Substitutions in a nanobody designed against DhaM

The target was DhaM, the phosphoryl donor subunit of dihydroxyacetone kinase, from Macrococcus armenti. Its binding site was a largely helical surface on which hydrophobic side chains lay among polar and charged ones. The binder was a nanobody of 120 residues. All structures and effects on binding described here came from computational prediction, and none from laboratory measurement.

Target sequence: MEILIVSHSEDVAKGTKVLLEQMAKDVVVKTTGGINGEIGTSIDDIIEMFDSVEGEAICFYDIGSSKMNIEMALEMNDYSNIHIAHYPVLEGAFLASVESILGKNTDEIFESLAQNFKEKIK

Starting nanobody sequence: QVQLQESGGGLVQPGGSLRLSCAASGSSFSILAQGWYRQTPGNQRELVATILFTGFLAYADSLKGRFTISRENAENTVYLQMNSLKPEDTAIYYCKYDVMLSDGTLYDYWGQGTQVTVSS

Residues were numbered sequentially along each chain, without an antibody numbering scheme. In the starting model, the binder's second complementarity-determining region (CDR2) covered target Leu90, Glu91, Phe94, Leu95 and Val98 and reached Asn116 and Phe117. CDR1 met target Met23, while CDR3 lay against target Leu19, Gln22 and Met23. Each mutant was made from the running best, initially the starting design, and compared with it.

(1) The p.Phe56Tyr + p.Tyr59Phe mutant was predicted to underperform the running best. In CDR2, Phe56 had rested against target Glu91, Leu95, Asn116, Phe117 and Lys120, and Tyr59 had formed a backbone hydrogen bond with target Lys104. The mutant could not be placed on the target with confidence, and the effects of adding one hydroxyl and removing another were not separable.

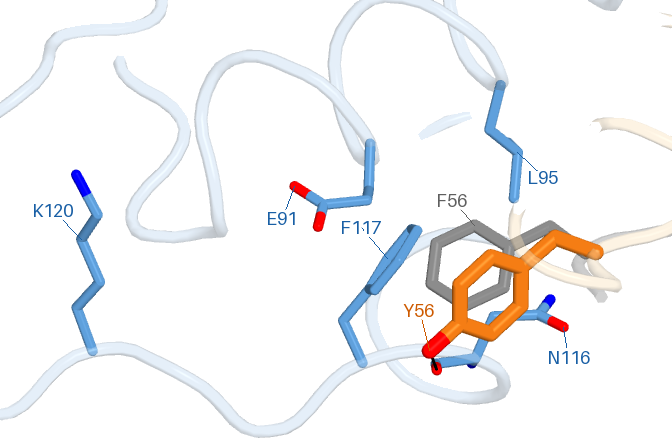
The p.Phe56Tyr substitution, with the old side chain in gray, the new one in orange, and target Glu91, Leu95, Asn116, Phe117 and Lys120 in blue. Only one of the repeated predictions is pictured each time, with dashes for its possible hydrogen bonds; the text follows the consensus of the predictions, so the two can differ.

(2) Against the target, p.Thr105Ser was modelled to perform on par with the running best. Neither threonine nor serine made a lasting target contact at this CDR3 position, which probably explained why the lost methyl group mattered little. Thr105 was retained.

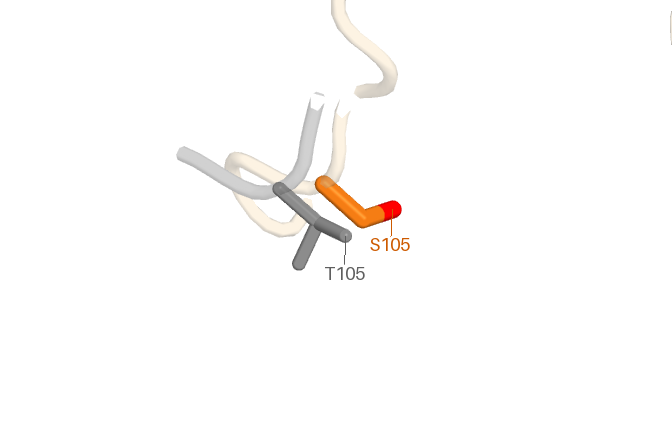
The p.Thr105Ser substitution, with no target residue near enough to be drawn.

(3) Predicted affinity following p.Phe53Tyr was maintained at about the level of the running best. Phe53 in CDR2 had packed against target Leu90 and Phe94, whereas tyrosine only grazed Leu90 and Glu91. The original packing therefore appeared not to be essential, but the substitution offered no advantage and was not adopted.

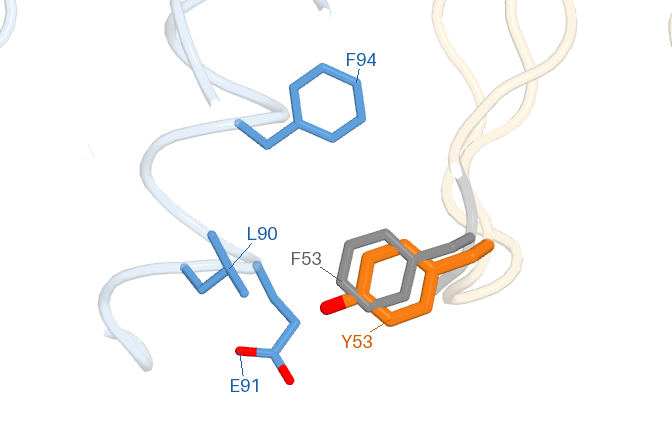
The p.Phe53Tyr substitution beside target Leu90, Glu91 and Phe94.

(4) The p.Ala58Asn substitution gave what was predicted to be a poorer binder than the running best. Ala58 in CDR2 had made glancing contact with target Leu95, Val98, Glu99 and Leu102, and no reliable binding mode emerged with asparagine. A polar amide may have been ill suited to these mostly nonpolar surroundings.

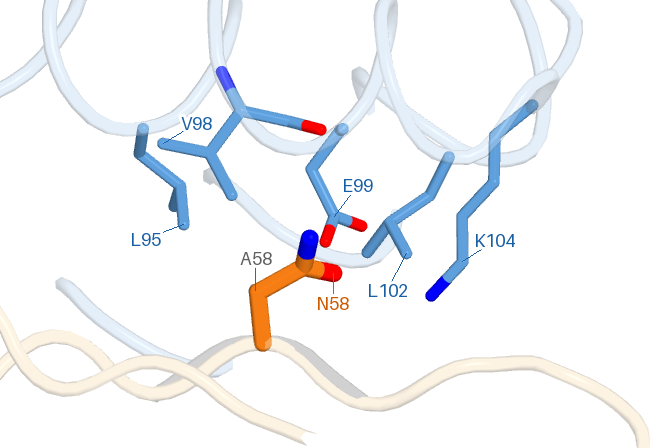
The p.Ala58Asn mutant overlaid on the earlier design's pose, with target Leu95, Val98, Glu99, Leu102 and Lys104.

(5) The computed affinity of p.Asp98Gly was lower than that of the running best. Binder Asp98 in CDR3 had lain against target Met23, but the mutant's position on the target was uncertain. Glycine removes the side chain and makes the backbone more flexible, and either change could have been responsible.

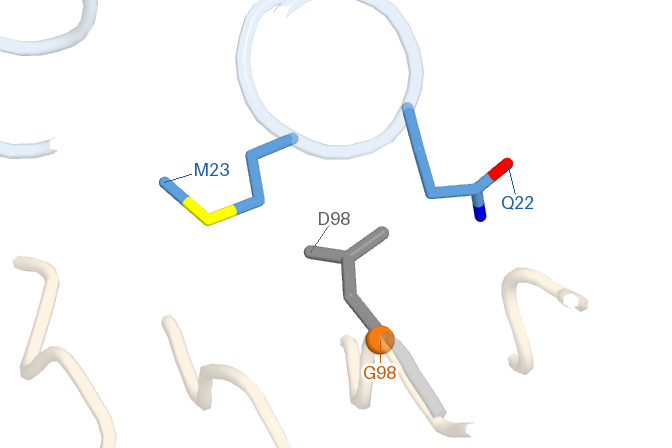
The p.Asp98Gly mutant overlaid on the earlier design's pose, with target Gln22 and Met23.

(6) The binder was changed by p.Phe56Leu + p.Tyr107Gly, and impaired binding was predicted. The substitutions removed the aromatic ring beside target Leu95 and Phe117 and stripped the side chain from a CDR3 residue that had formed a backbone hydrogen bond with target Gln22. No dependable complex was obtained, and the loss could not be assigned to either substitution.

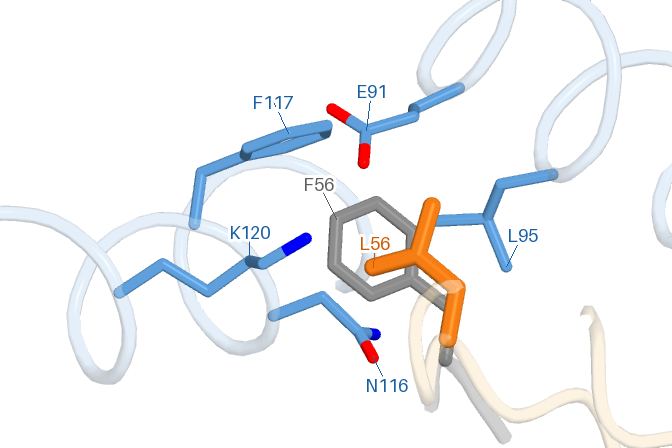
The p.Phe56Leu substitution beside target Glu91, Leu95, Asn116, Phe117 and Lys120.

(7) When p.Thr54Ile + p.Tyr59Trp was assessed, the modelled binder underperformed the running best. Binder Thr54 had contacted target Glu91, and Tyr59 had made the backbone bond to target Lys104; the new contacts were unresolved. Losing a hydroxyl beside a carboxylate or introducing a bulkier ring might each have been unfavorable.

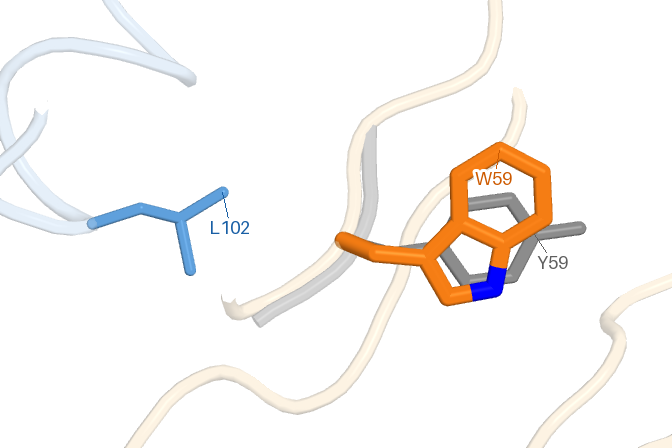
The p.Tyr59Trp substitution beside target Leu102.

(8) Against the target, p.Ala58Ser was predicted to perform worse than the running best. Alanine's light contacts around target Leu95 and Val98 gave way to an uncertain binding mode. Because serine is only slightly larger than alanine, this result and that for asparagine suggested that polarity was the difficulty.

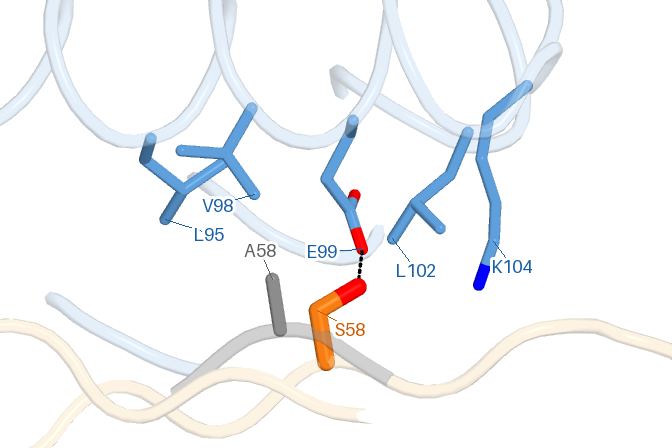
The p.Ala58Ser substitution beside target Leu95, Val98, Glu99, Leu102 and Lys104.

(9) With the running best as reference, predicted affinity decreased following p.Ala33His + p.Phe56Tyr. Ala33 in CDR1 had sat against target Met23, where an imidazole might have caused crowding, and tyrosine again added a hydroxyl at binder position 56. The model produced no trustworthy arrangement to distinguish these possibilities.

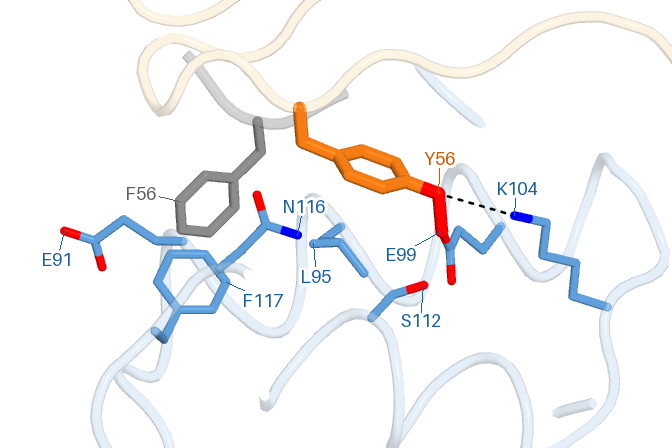
The p.Phe56Tyr substitution among target residues including Glu91, Leu95, Asn116 and Phe117.

(10) On its own, p.Phe56Tyr gave a binder expected to be poorer than the running best. Once more the complex was ill defined, and here the added hydroxyl was the only change. Burying it near target Leu95 and Phe117 may have displaced its bound water without providing a compensating hydrogen bond.

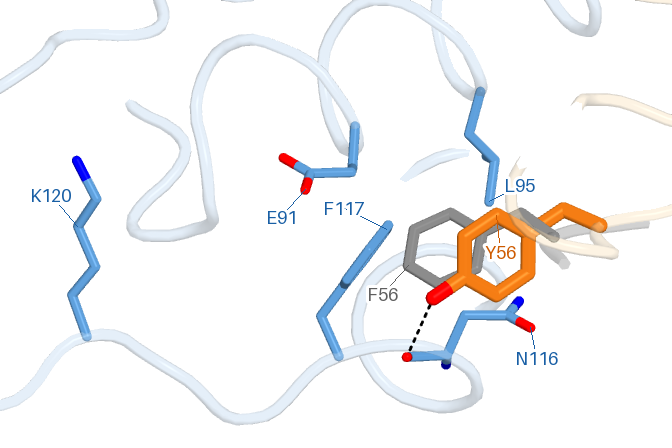
The p.Phe56Tyr substitution beside target Glu91, Leu95, Asn116, Phe117 and Lys120.

(11) The computed affinity of p.Leu52Met + p.Ala58Val was higher than that of the running best, which this mutant replaced. Leu52 in CDR2 had contacted target Met23, Phe94 and Leu95; the flexible methionine kept Met23 and Phe94 and exchanged Leu95 for Leu90 and Glu91. Where alanine had only brushed the surface, Val58 packed against target Phe94, Leu95 and Val98. Elsewhere, binder Thr54 gained a hydrogen bond to target Glu91, and binder Leu32 and Thr50 reached target Leu19 and Phe94, respectively. Binder Phe53 lost contact with target Phe94, and the backbone bonds to target Asn116 and Lys104 disappeared. Better hydrophobic packing plausibly outweighed these losses, although neither substitution could be credited alone.

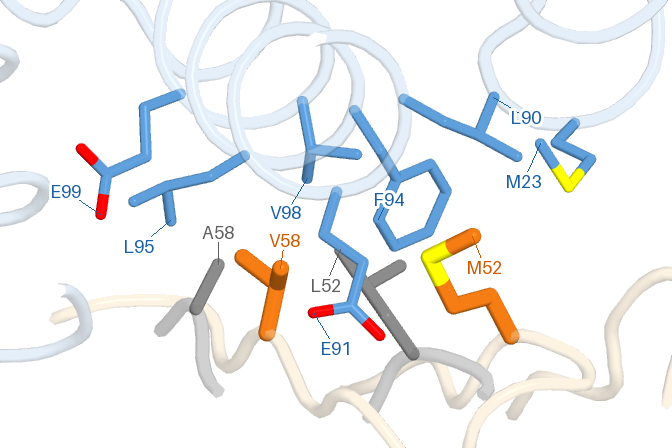
The p.Leu52Met + p.Ala58Val substitutions beside target Met23, Leu90, Glu91, Phe94, Leu95, Val98 and Glu99.

(12) The new running best was changed by p.Thr54Asn, and predicted binding was impaired. Like threonine, asparagine both contacted and hydrogen-bonded to target Glu91, so the local interactions did not explain the result. Nearby shifts may have contributed: binder Met52 and Phe53 gained packing, but Leu32 lost target Leu19 and Thr50 lost target Phe94 and Val98.

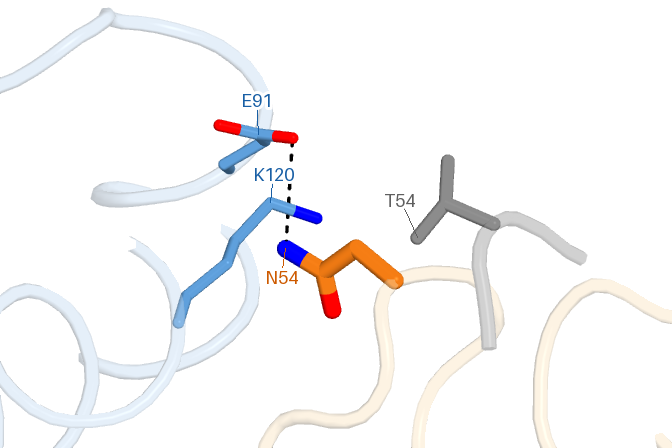
The p.Thr54Asn substitution beside target Glu91 and Lys120.

(13) The p.Leu32Ile + p.Asp98Phe mutant was predicted to underperform the running best by a wide margin. Leu32 in CDR1 had packed against target Leu19 and Met23, while binder Asp98 by now formed a hydrogen bond with target Gln22. The mutant had no well-supported placement. A phenyl ring cannot replace a carboxylate's hydrogen bonding, and isoleucine branches closer to the backbone than leucine, so either substitution could have disturbed this patch.

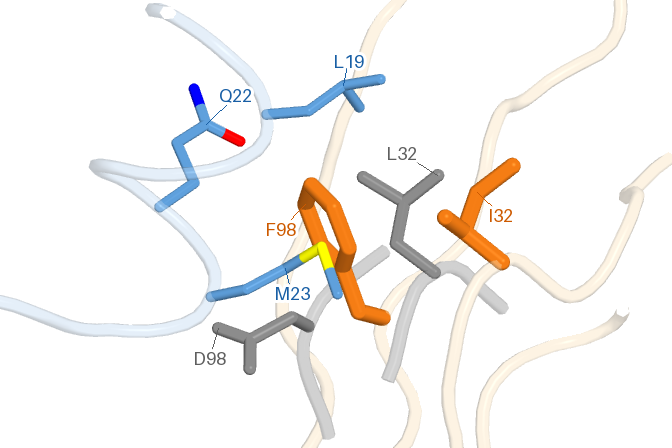
The p.Leu32Ile + p.Asp98Phe substitutions beside target Leu19, Gln22 and Met23.

(14) Against the target, p.Leu32Glu was modelled to perform far worse than the running best. No convincing complex formed once the leucine facing target Leu19 and Met23 became acidic. The likely cause was the cost of burying a charge against nonpolar side chains.

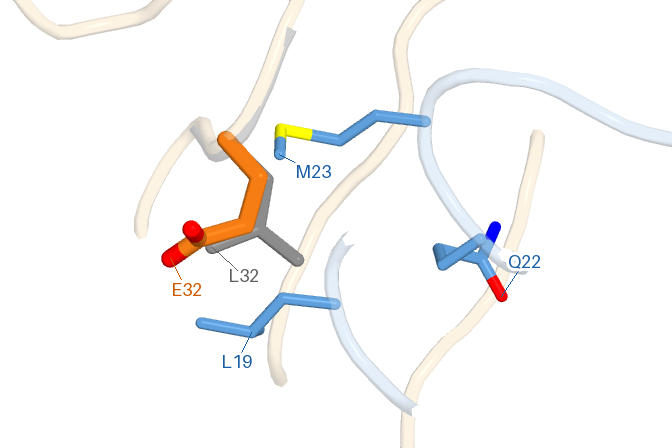
The p.Leu32Glu mutant overlaid on the earlier design's pose, with target Leu19, Gln22 and Met23.

(15) Predicted affinity increased following p.Phe56Leu, and this mutant became the running best. Leucine kept phenylalanine's contacts with target Glu91, Phe94, Leu95, Asn116 and Phe117. Binder Leu106 took over target Leu19 from Leu32, and Val58 lost target Phe94. These contacts did not clearly explain the gain, although a smaller nonpolar side chain may have fitted more easily. The result pointed to p.Tyr107Gly as the liability in mutant 6, but the backgrounds differed.

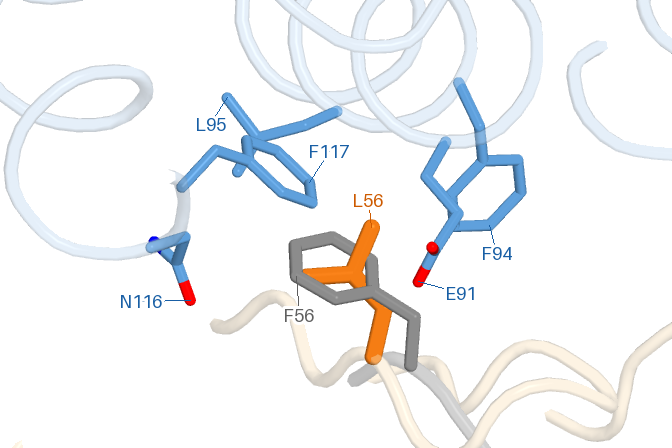
The p.Phe56Leu substitution beside target Glu91, Phe94, Leu95, Asn116 and Phe117.

(16) The p.Leu56Trp substitution gave what was predicted to be a much poorer binder than the running best. Leucine had fitted among target Phe94, Leu95 and Phe117, whereas the tryptophan mutant could not be reliably positioned. The indole was probably too large, consistent with leucine's advantage over phenylalanine.

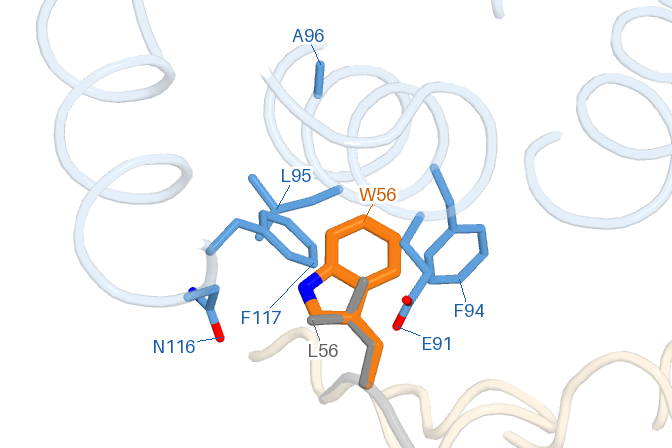
The p.Leu56Trp mutant overlaid on the earlier design's pose, with target Glu91, Phe94, Leu95, Ala96, Asn116 and Phe117.

(17) The computed affinity of p.Leu57Ala was higher than that of the running best, and the substitution was kept. Neither residue at this CDR2 position touched the target consistently, so any effect was probably indirect. Binder Leu32 regained target Leu19 and Val58 reached target Glu99, suggesting a small adjustment in how the loops sat.

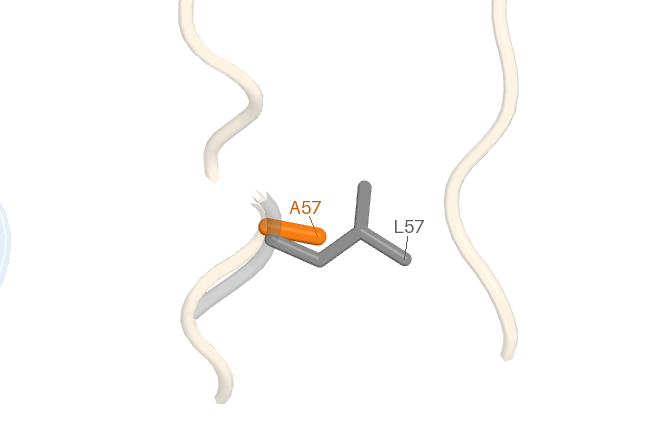
The p.Leu57Ala substitution, with no target residue near enough to be drawn.

The best design overall carried p.Leu52Met + p.Phe56Leu + p.Leu57Ala + p.Ala58Val, all in CDR2. It was predicted to bind far better than the starting design, and its interface was modelled with moderate confidence.

Final nanobody sequence: QVQLQESGGGLVQPGGSLRLSCAASGSSFSILAQGWYRQTPGNQRELVATIMFTGLAVYADSLKGRFTISRENAENTVYLQMNSLKPEDTAIYYCKYDVMLSDGTLYDYWGQGTQVTVSS

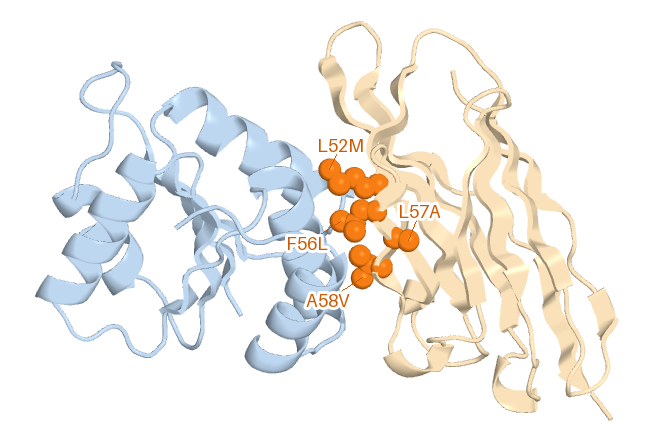
The final complex, with the target in pale blue, the binder in pale orange, and side chains that differ from the start as orange spheres.

Overall, the predictions favored a binder whose CDR2 covered the surface around target Phe94, Leu95 and Val98 with moderately sized nonpolar side chains: Met52 and Val58, tested only as a pair, and Leu56. Binder Thr50 and Phe53 extended this packing, with tyrosine tolerated at position 53. Threonine was preferred to asparagine at position 54, facing target Glu91, and alanine to leucine at the noncontacting position 57.

Around this core, binder Leu32, Ala33 and Leu106 supplied nonpolar contacts to the patch formed by target Val18, Leu19, Gln22 and Met23, and framework Leu47 met target Leu102. Acidic binder residues engaged the polar parts of the site: Asp98 hydrogen-bonded to target Gln22, while Asp61 and Asp108, neither of which was varied, formed salt bridges with target Lys104 and Lys25, respectively. In the binder, the predictions disfavored polar side chains at position 58, tyrosine or tryptophan at 56, a negative charge at 32 and removal of the side chain at 98.